# Designing a minibinder against a bacterial HepT-like domain-containing protein

Target, a bacterial HepT-like domain-containing protein: MVAEVHKELENIARLREELEEVIKKRDKVNNRRAQGSILHDFYNCCERIFRRITADINGGFVQSETWNKELLYRMTIEIKGIRPQVVSEELAAELDDYLSFRHVFRNIYGFELKGERLDRLVGKFGRVSKVFGEQIGEFLRRMQQRERRK

Starting binder: GDKEEFLRQAYAAQKEMKALAKELEDGYAGRKSGKAKKERAALRQQARYILQLLKEAMKAKKKPKKRSQRILSTAQADVANFKKNLAKALQ

The two are predicted to dock like this:
């Protein structure tokens, strides 16, 4: 679990670097598609972390059409004796915007991307992704502390 | 009232989940292969998780909050999915 989670956190740091580079470019058409792809990949990283936590701690999960939103919601629930909260409700609300964007990104042509929505998500990505890394790090620290006490 | 209906639904889900946990133990009794032991351990972990989630939902002392209602519906879905997974595993 820990090694795989750290790998995904490293991937998120790479996505932050890539987004900073893409923002400097002046080709708006290609810039928007690159930005959309980076945000799509960001939520994929978050989801892989959540799925790994679920597999290792909850005994697995059941997939459904609404599973993606349910998986995120479940990460806000502290389960005493089993698992601390993974992400705050506030962070989960922000991540829900990226999850919803990923759905849109997968189901439309790149030229249909709305600039205002994309710009808003790009604008908060640095902060949101850093807060995510901080909360996952705290979660891992709390889990490792519990493991050492066994 | 709303609190009474919430608690009736939560107790019904808990009763069902406890019965499924018993079915798990009965169905895997005597199955000693490495695959069966792995399956049994994963199902036990899921059962403990669902039962504890129901306990979290039942902490509503007066009116169930919106969050408690969502935790209950999440647990009810987990019970239904656990039932399907257990039936498939015991085929």
């Amino acid at each position: 679990m820990v090694a795989e989670v750290h790998k995904e956190l490293e991937n998120i740091a790479r996505l932050r670097e890539e987004l900073e580079e893409v923002i400097k470019k002046r080709d708006k058409v290609n810039n928007r598609r690159a930005q959309g792809s980076i945000l799509h990949d960001f939520y994929n990283c978050c989801e892989r972390i959540f799925r790994r936590i679920t597999a290792d701690i909850n005994g697995g999960f059941v997939q459904s059409e609404t599973w993606n939103k349910e998986l995120l919601y479940r990460m806000t629930i502290e389960i005493k004796g089993i698992r601390p909260q993974v992400v705050s409700e506030e962070l989960a609300a922000e991540l829900d915007d990226y999850l919803s964007f990923r759905h849109v990104f997968r189901n439309i042509y790149g030229f249909e991307l709305k600039g205002e929505r994309l710009d808003r998500l790009v604008g908060k990505f640095g902060r949101v992704s850093k807060v995510f890394g901080e909360q996952i790090g705290e979660f891992l620290r709390r889990m490792q502390q519990r493991e050492r006490r066994k | 009232g709303d609190k009474e209906e919430f608690l009736r639904q939560a107790y019904a889900a808990q009763k069902e989940m406890k019965a499924l946990a018993k079915e798990l133990e009965d169905g895997y009794a005597g199955r000693k292969s490495g695959k069966a032991k792995k399956e049994r351990a994963a199902l036990r972990q899921q059962a403990r998780y669902i039962l504890q989630l129901l306990k979290e939902a039942m902490k509503a002392k007066k009116k169930p909050k919106k969050r408690s209602q969502r935790i209950l519906s999440t647990a009810q879905a987990d019970v239904a999915n656990f039932k399907k997974n257990l039936a498939k595993a015991l085929q």

All structures and binding effects described here are computed, not measured.

## Along target residues 73 to 82

Trial 1. Binder Q52, on helix 2, rests against I79 and I82 in a target loop. What does the substitution Q52N do?

Result: Q52N is predicted to stabilize the complex greatly, and it is carried forward. N52 still touches target I82 and now hydrogen-bonds to the backbone of target K80. Nearby, binder Y49 gains a hydrogen bond to target R74, and binder E56 meets target E78. Being one methylene shorter probably places the amide at a better distance from the loop's backbone.

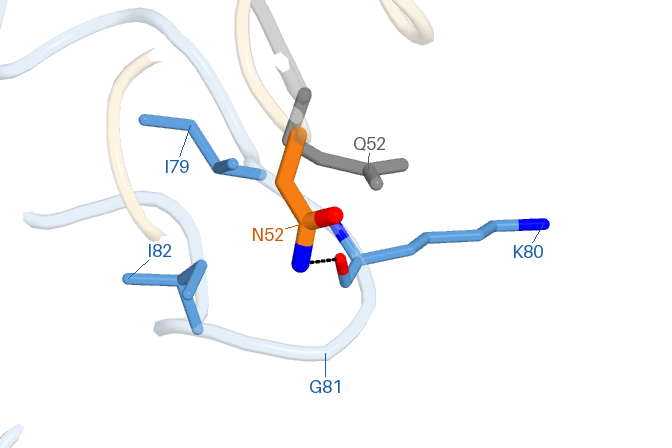
Q52N beside target I79, K80, G81 and I82, with the old side chain in gray, the new one in orange and target residues in blue. Each close-up shows one of several predicted models, with close polar atoms joined by dashes; only those that persist from model to model count as bonds in the text.

Trial 2. On helix 3, binder R67 forms a salt bridge with target E89 and hydrogen-bonds to the backbone and side chain of target T76. Binder I71 leans on target I77. How do R67K and I71V fare together?

Result: The pair is predicted to destabilize the complex severely, and neither substitution is kept. K67 retains the salt bridge and makes a backbone hydrogen bond with target Y73 but loses target T76, while V71 only grazes target Y73 and I77. Lysine may be unable to replace arginine's broad hydrogen-bonding group, though this trial cannot separate the two effects.

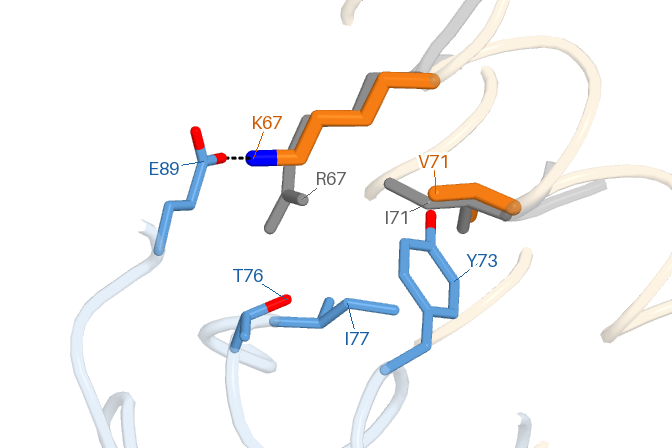
R67K and I71V with target Y73, T76, I77 and E89.

## Helix 2 and target residues 56 to 61

Trial 3. In the best design so far, binder Q46 lies against the target loop residues G59 and F61. What follows from Q46N?

Result: This substitution is predicted to stabilize the complex and joins Q52N. N46 stays against target F61 and hydrogen-bonds to the backbone of target N58. Binder A42 now also reaches target F61, and binder Y49 reaches target I57 while giving up its hydrogen bond to target R74. The shorter amide seems to suit the exposed backbone where the target's helix ends.

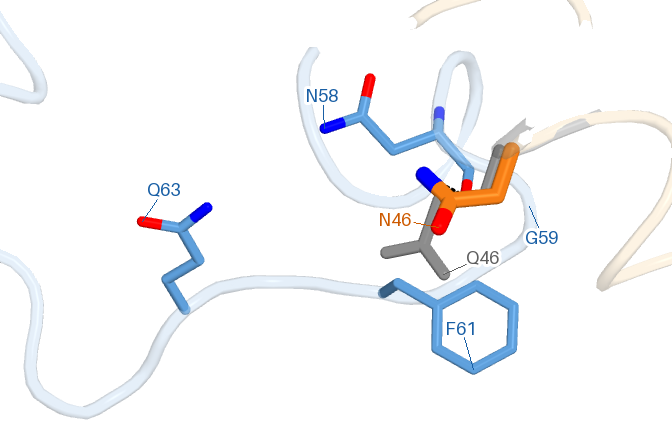
Q46N with target N58, G59, F61 and Q63.

Trial 4. The small binder residue A42 touches the aromatic target residue F61. How does the complex respond to A42V?

Result: Valine is predicted to destabilize the complex, so alanine stays. V42 loses target F61 and merely brushes target G59, and binder Y49 trades its contact with target I57 for a hydrogen bond to target N58. A branched side chain may be too bulky to let the loop lie close, and valine is also less comfortable in a helix.

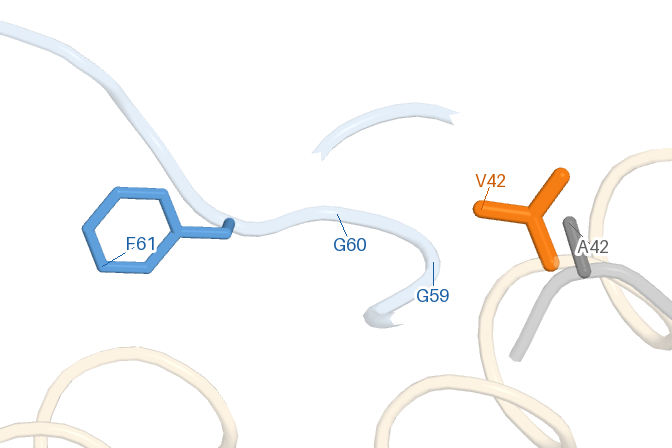
A42V next to target G59, G60 and F61.

Trial 5. Binder Q45 hydrogen-bonds to the backbone of target D56 and I57 and sits against target I57 and G59. What is the effect of Q45T?

Result: Q45T is predicted to destabilize the complex sharply and is dropped. T45 touches only target G59, with no hydrogen bonds to the target, and binder Y49 slips off target I57. Backbone carbonyls at the end of a helix are often free to accept hydrogen bonds. Glutamine can reach them here, whereas threonine is probably too short.

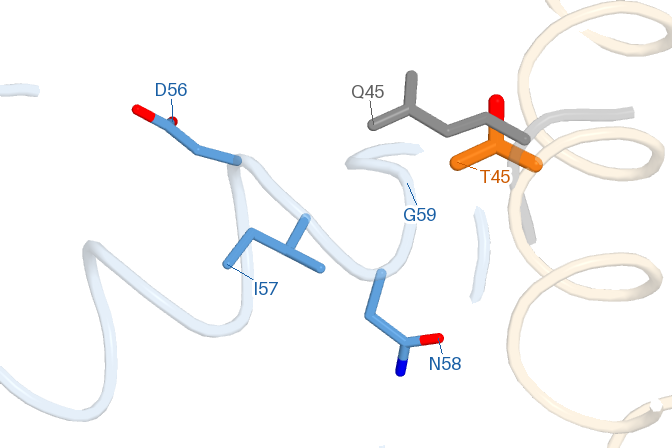
Q45T with target D56, I57, N58 and G59.

## Around target F61, I77, I79 and I82

Trial 6. Binder R70, on helix 3, makes a salt bridge with target E70 and lies against target Y73. What happens with R70M?

Result: Methionine is predicted to stabilize the complex, and the best design so far now carries Q46N, Q52N and R70M. The salt bridge is gone, and M70 settles against target I77. On helix 2, binder A42 and N46 gain backbone-to-backbone hydrogen bonds with target G60 and N58, respectively, while some contacts with target I57 and F61 lapse. A flexible nonpolar chain against isoleucine may be worth more than an ion pair that competes with water.

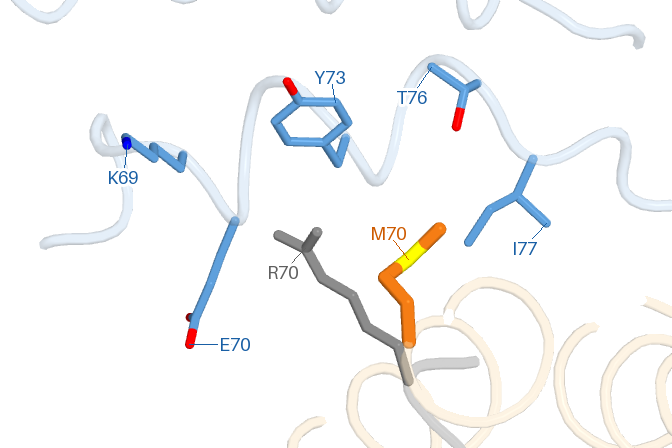
R70M among target K69, E70, Y73, T76 and I77.

Trial 7. Binder L43, on helix 2, is in contact with target F61. How does L43F compare?

Result: L43F is predicted to leave stability about unchanged, and leucine is retained. F43 touches the same target ring. Binder N46 and Y49 pick up contacts around it, while the backbone-to-backbone bonds with target N58 and G60 disappear. Either nonpolar side chain apparently serves, with no evident benefit from pairing aromatic rings.

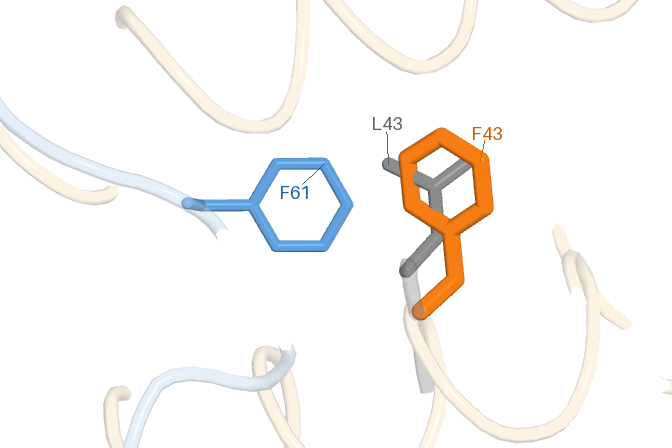
L43F beside target F61.

Trial 8. Binder R48, on helix 2, hydrogen-bonds to the backbone of target G81 and lies along target I82, close to the like charge of target R146. What does R48A do?

Result: The substitution is predicted to destabilize the complex greatly, so R48 remains. A48 scarcely reaches target I82 and makes no hydrogen bond. The arginine's hold on the loop probably outweighs any repulsion from target R146. Contacts with target residues 57 to 61 also rearrange, but much as they do with the neutral L43F, so they are unlikely to explain the loss.

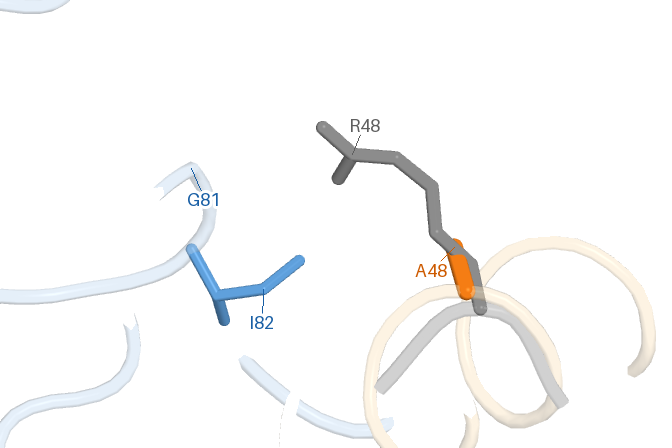
R48A with target G81 and I82.

Trial 9. Binder I71, on helix 3, rests on target I77. How does the design fare with I71W?

Result: Tryptophan is predicted to destabilize the complex severely and is not adopted. W71 touches target Y73 as well as I77, so the local contacts alone do not explain the outcome. The large ring may be hard to accommodate without disturbing the fit elsewhere.

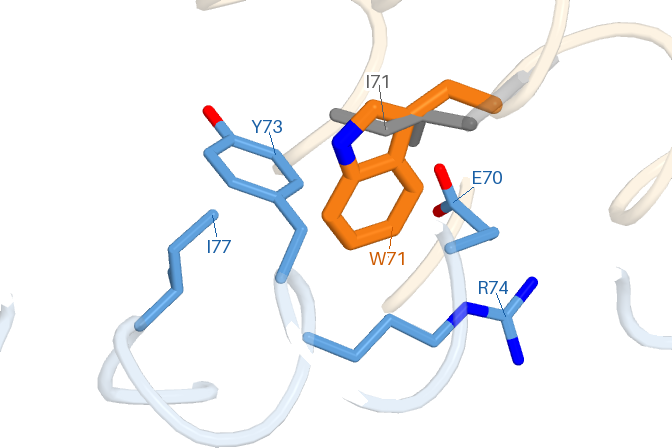
I71W with target E70, Y73, R74 and I77, the old binder superimposed on the new pose.

Trial 10. Binder L53, on helix 2, nestles against target I77 and I79. What comes of L53K?

Result: L53K is predicted to destabilize the complex greatly, and leucine stays. The binder can no longer be placed reliably on the target, so no new contacts can be described. A likely cause is the cost of pushing a charged amine against isoleucines, which offer nothing to replace its surrounding water.

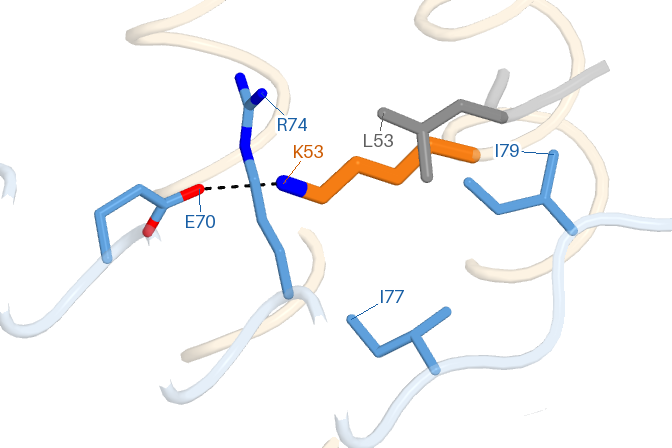
L53K with target E70, R74, I77 and I79.

## Polar contacts on both binder helices

Trial 11. Binder D78, on helix 3, forms a salt bridge with target R74. What is the outcome of D78T?

Result: Threonine here is predicted to destabilize the complex by a wide margin, and D78 is kept. No dependable model of the bound state emerges. Because threonine is uncharged, loss of the pairing with target R74 is a plausible explanation.

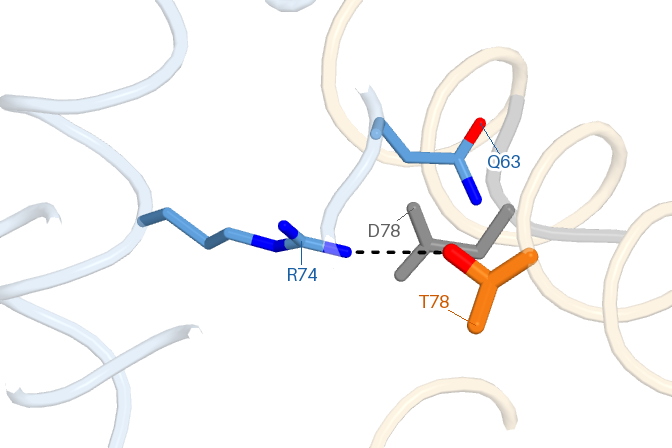
D78T with target Q63 and R74.

Trial 12. Binder R67 lies against target T76 and E89, hydrogen-bonding to the former and forming a salt bridge with the latter. What does R67Q change?

Result: R67Q is predicted to destabilize the complex and is set aside. The binder shifts on the target, and Q67 instead touches and hydrogen-bonds to target Y73. Glutamine is neutral and shorter than arginine, and its new bond apparently does not make up for losing target T76 and E89.

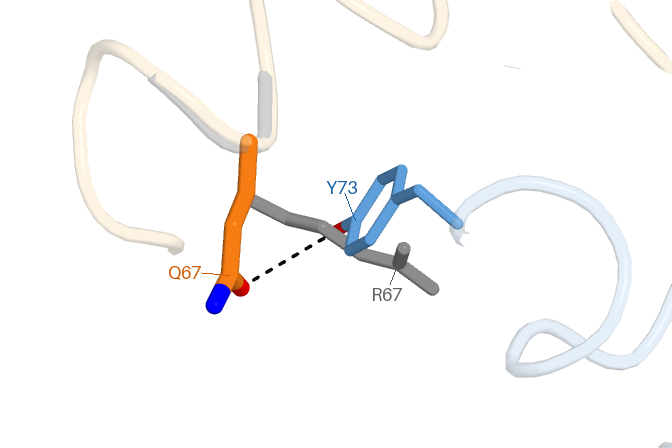
R67Q beside target Y73, with the old binder superimposed on the new pose.

Trial 13. Starting again from binder R67 and its contacts with target T76 and E89, how does R67N fare?

Result: Asparagine is predicted to destabilize the complex sharply, leaving the best design so far unchanged. N67 rests against target Y73 without hydrogen-bonding to it. It lacks arginine's charge and has even less reach than glutamine, which may account for the larger penalty.

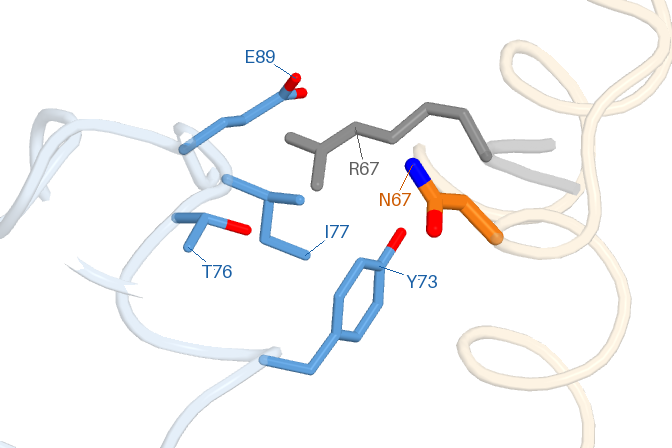
R67N with target Y73, T76, I77 and E89.

Trial 14. On helix 2, binder N46 hydrogen-bonds to the backbone of target N58 through its side chain and its own backbone, and it touches target G59 and G60. What happens with N46L?

Result: This substitution is predicted to destabilize the complex severely, so N46 stays. The bound arrangement is too uncertain to interpret. Leucine is roughly similar to asparagine in shape, but its side chain cannot hydrogen-bond, which suggests that the amide matters against this stretch of backbone.

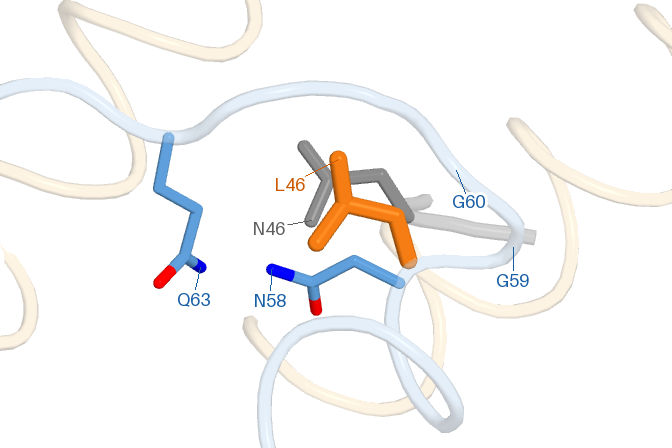
N46L with target N58, G59, G60 and Q63.

## Helix 3 and target residues 70 to 77

Trial 15. Binder T74 touches target R74, while binder A77 has no steady contact with the target. What do T74Y and A77K do together?

Result: The two substitutions are predicted to stabilize the complex, and both are carried forward. Y74 spreads across target E70, R74 and I77 and makes a backbone hydrogen bond with target R74. K77 forms a salt bridge with target E70, the former partner of binder R70. Helix 2 regains contacts with target I57 and F61 while losing its backbone-to-backbone bonds to target N58 and G60. The broad ring and the new charge pair could each contribute, but neither is tested alone.

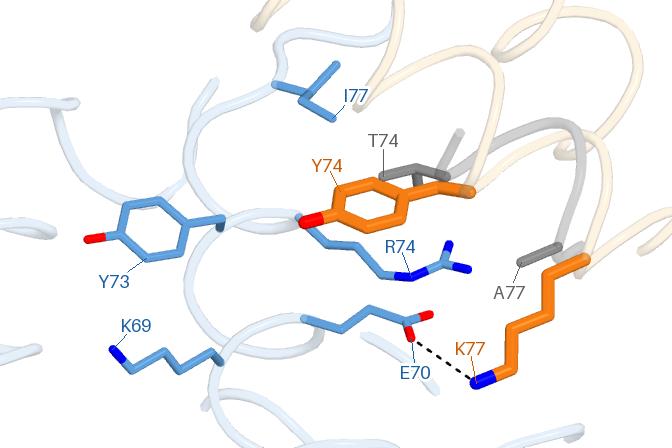
T74Y and A77K among target K69, E70, Y73, R74 and I77.

Trial 16. Binder Y74 covers target E70, R74 and I77 and has a backbone hydrogen bond with target R74. What is the effect of Y74F, which removes its hydroxyl?

Result: Y74F is predicted neither to stabilize nor to destabilize the complex appreciably, and tyrosine is retained. F74 preserves those contacts, and both it and binder M70 also touch target Y73. The hydroxyl therefore seems dispensable as long as the ring remains.

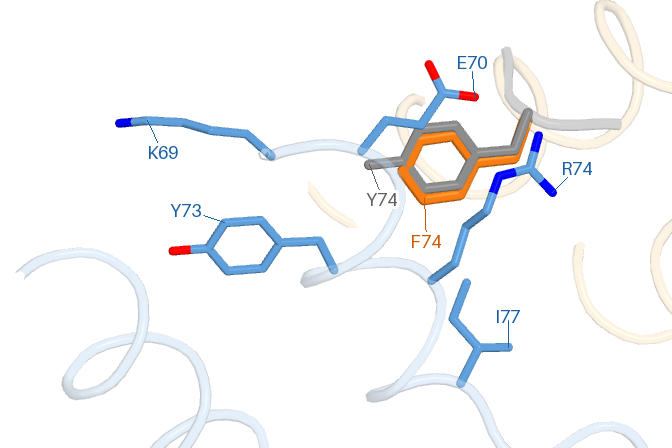
Y74F with target K69, E70, Y73, R74 and I77.

Trial 17. Binder I71 still sits against target I77. How does the complex respond to I71T?

Result: Stability is predicted to stay about the same, and isoleucine is kept. T71 maintains the contact with target I77. Threonine branches at the same carbon as isoleucine, and its methyl group may be enough. This tolerance hints that R67K is the main liability in trial 2, although the surrounding design differs and I71V is never tried alone.

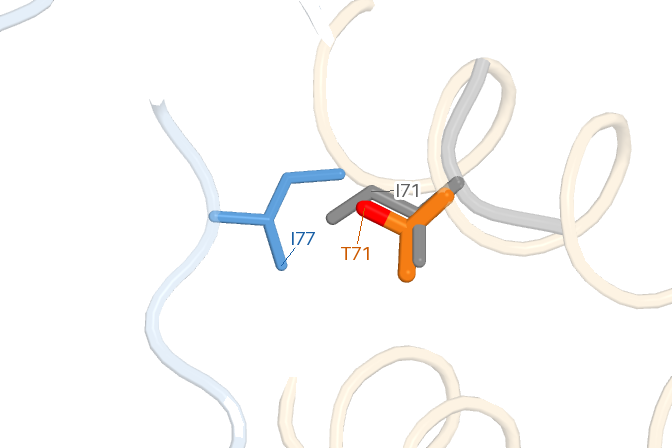
I71T beside target I77.

## The whole interface

The best design overall carries Q46N, Q52N, R70M, T74Y and A77K. Together these substitutions are predicted to stabilize the complex greatly relative to the start, and the interface is modelled with confidence.

Final binder: GDKEEFLRQAYAAQKEMKALAKELEDGYAGRKSGKAKKERAALRQNARYILNLLKEAMKAKKKPKKRSQMILSYAQKDVANFKKNLAKALQ

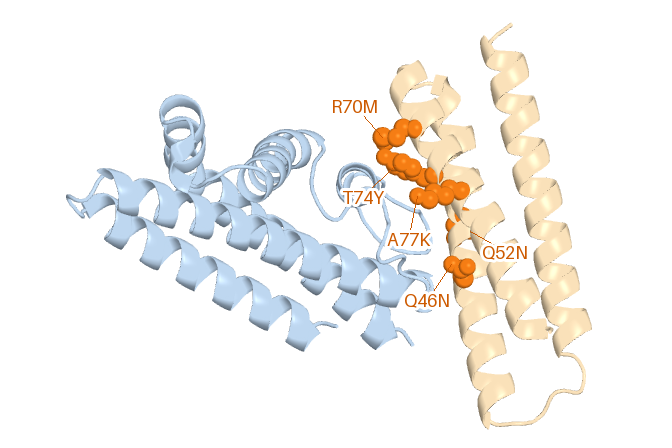
The whole final complex, with the target in pale blue, the binder in pale orange and the side chains that differ from the start as orange spheres.

On binder helix 2, the predictions favor polar side chains whose length matches the distance to the target's backbone: glutamine at 45 for target D56 and I57, asparagine at 46 for target N58, and asparagine at 52 for target K80. They also favor a small residue at 42 beside target F61, a long arginine at 48 along target I82, and a nonpolar leucine at 53 against target I79. Binder position 43 accepts leucine or phenylalanine.

On binder helix 3, the predictions favor nonpolar surface around target I77, flanked by matching charges. Methionine at 70 and a modestly sized residue at 71, isoleucine or threonine, meet that target isoleucine, while binder R67 engages target T76 and E89 and binder D78 pairs with target R74. An aromatic ring at binder position 74 and a lysine at 77, facing target E70, are favored as a combination.

The predictions argue against added bulk at binder positions 42 and 71, shorter side chains at 45, 48 and 67, a nonpolar replacement at 46, a positive charge at 53, and loss of the negative charge at 78.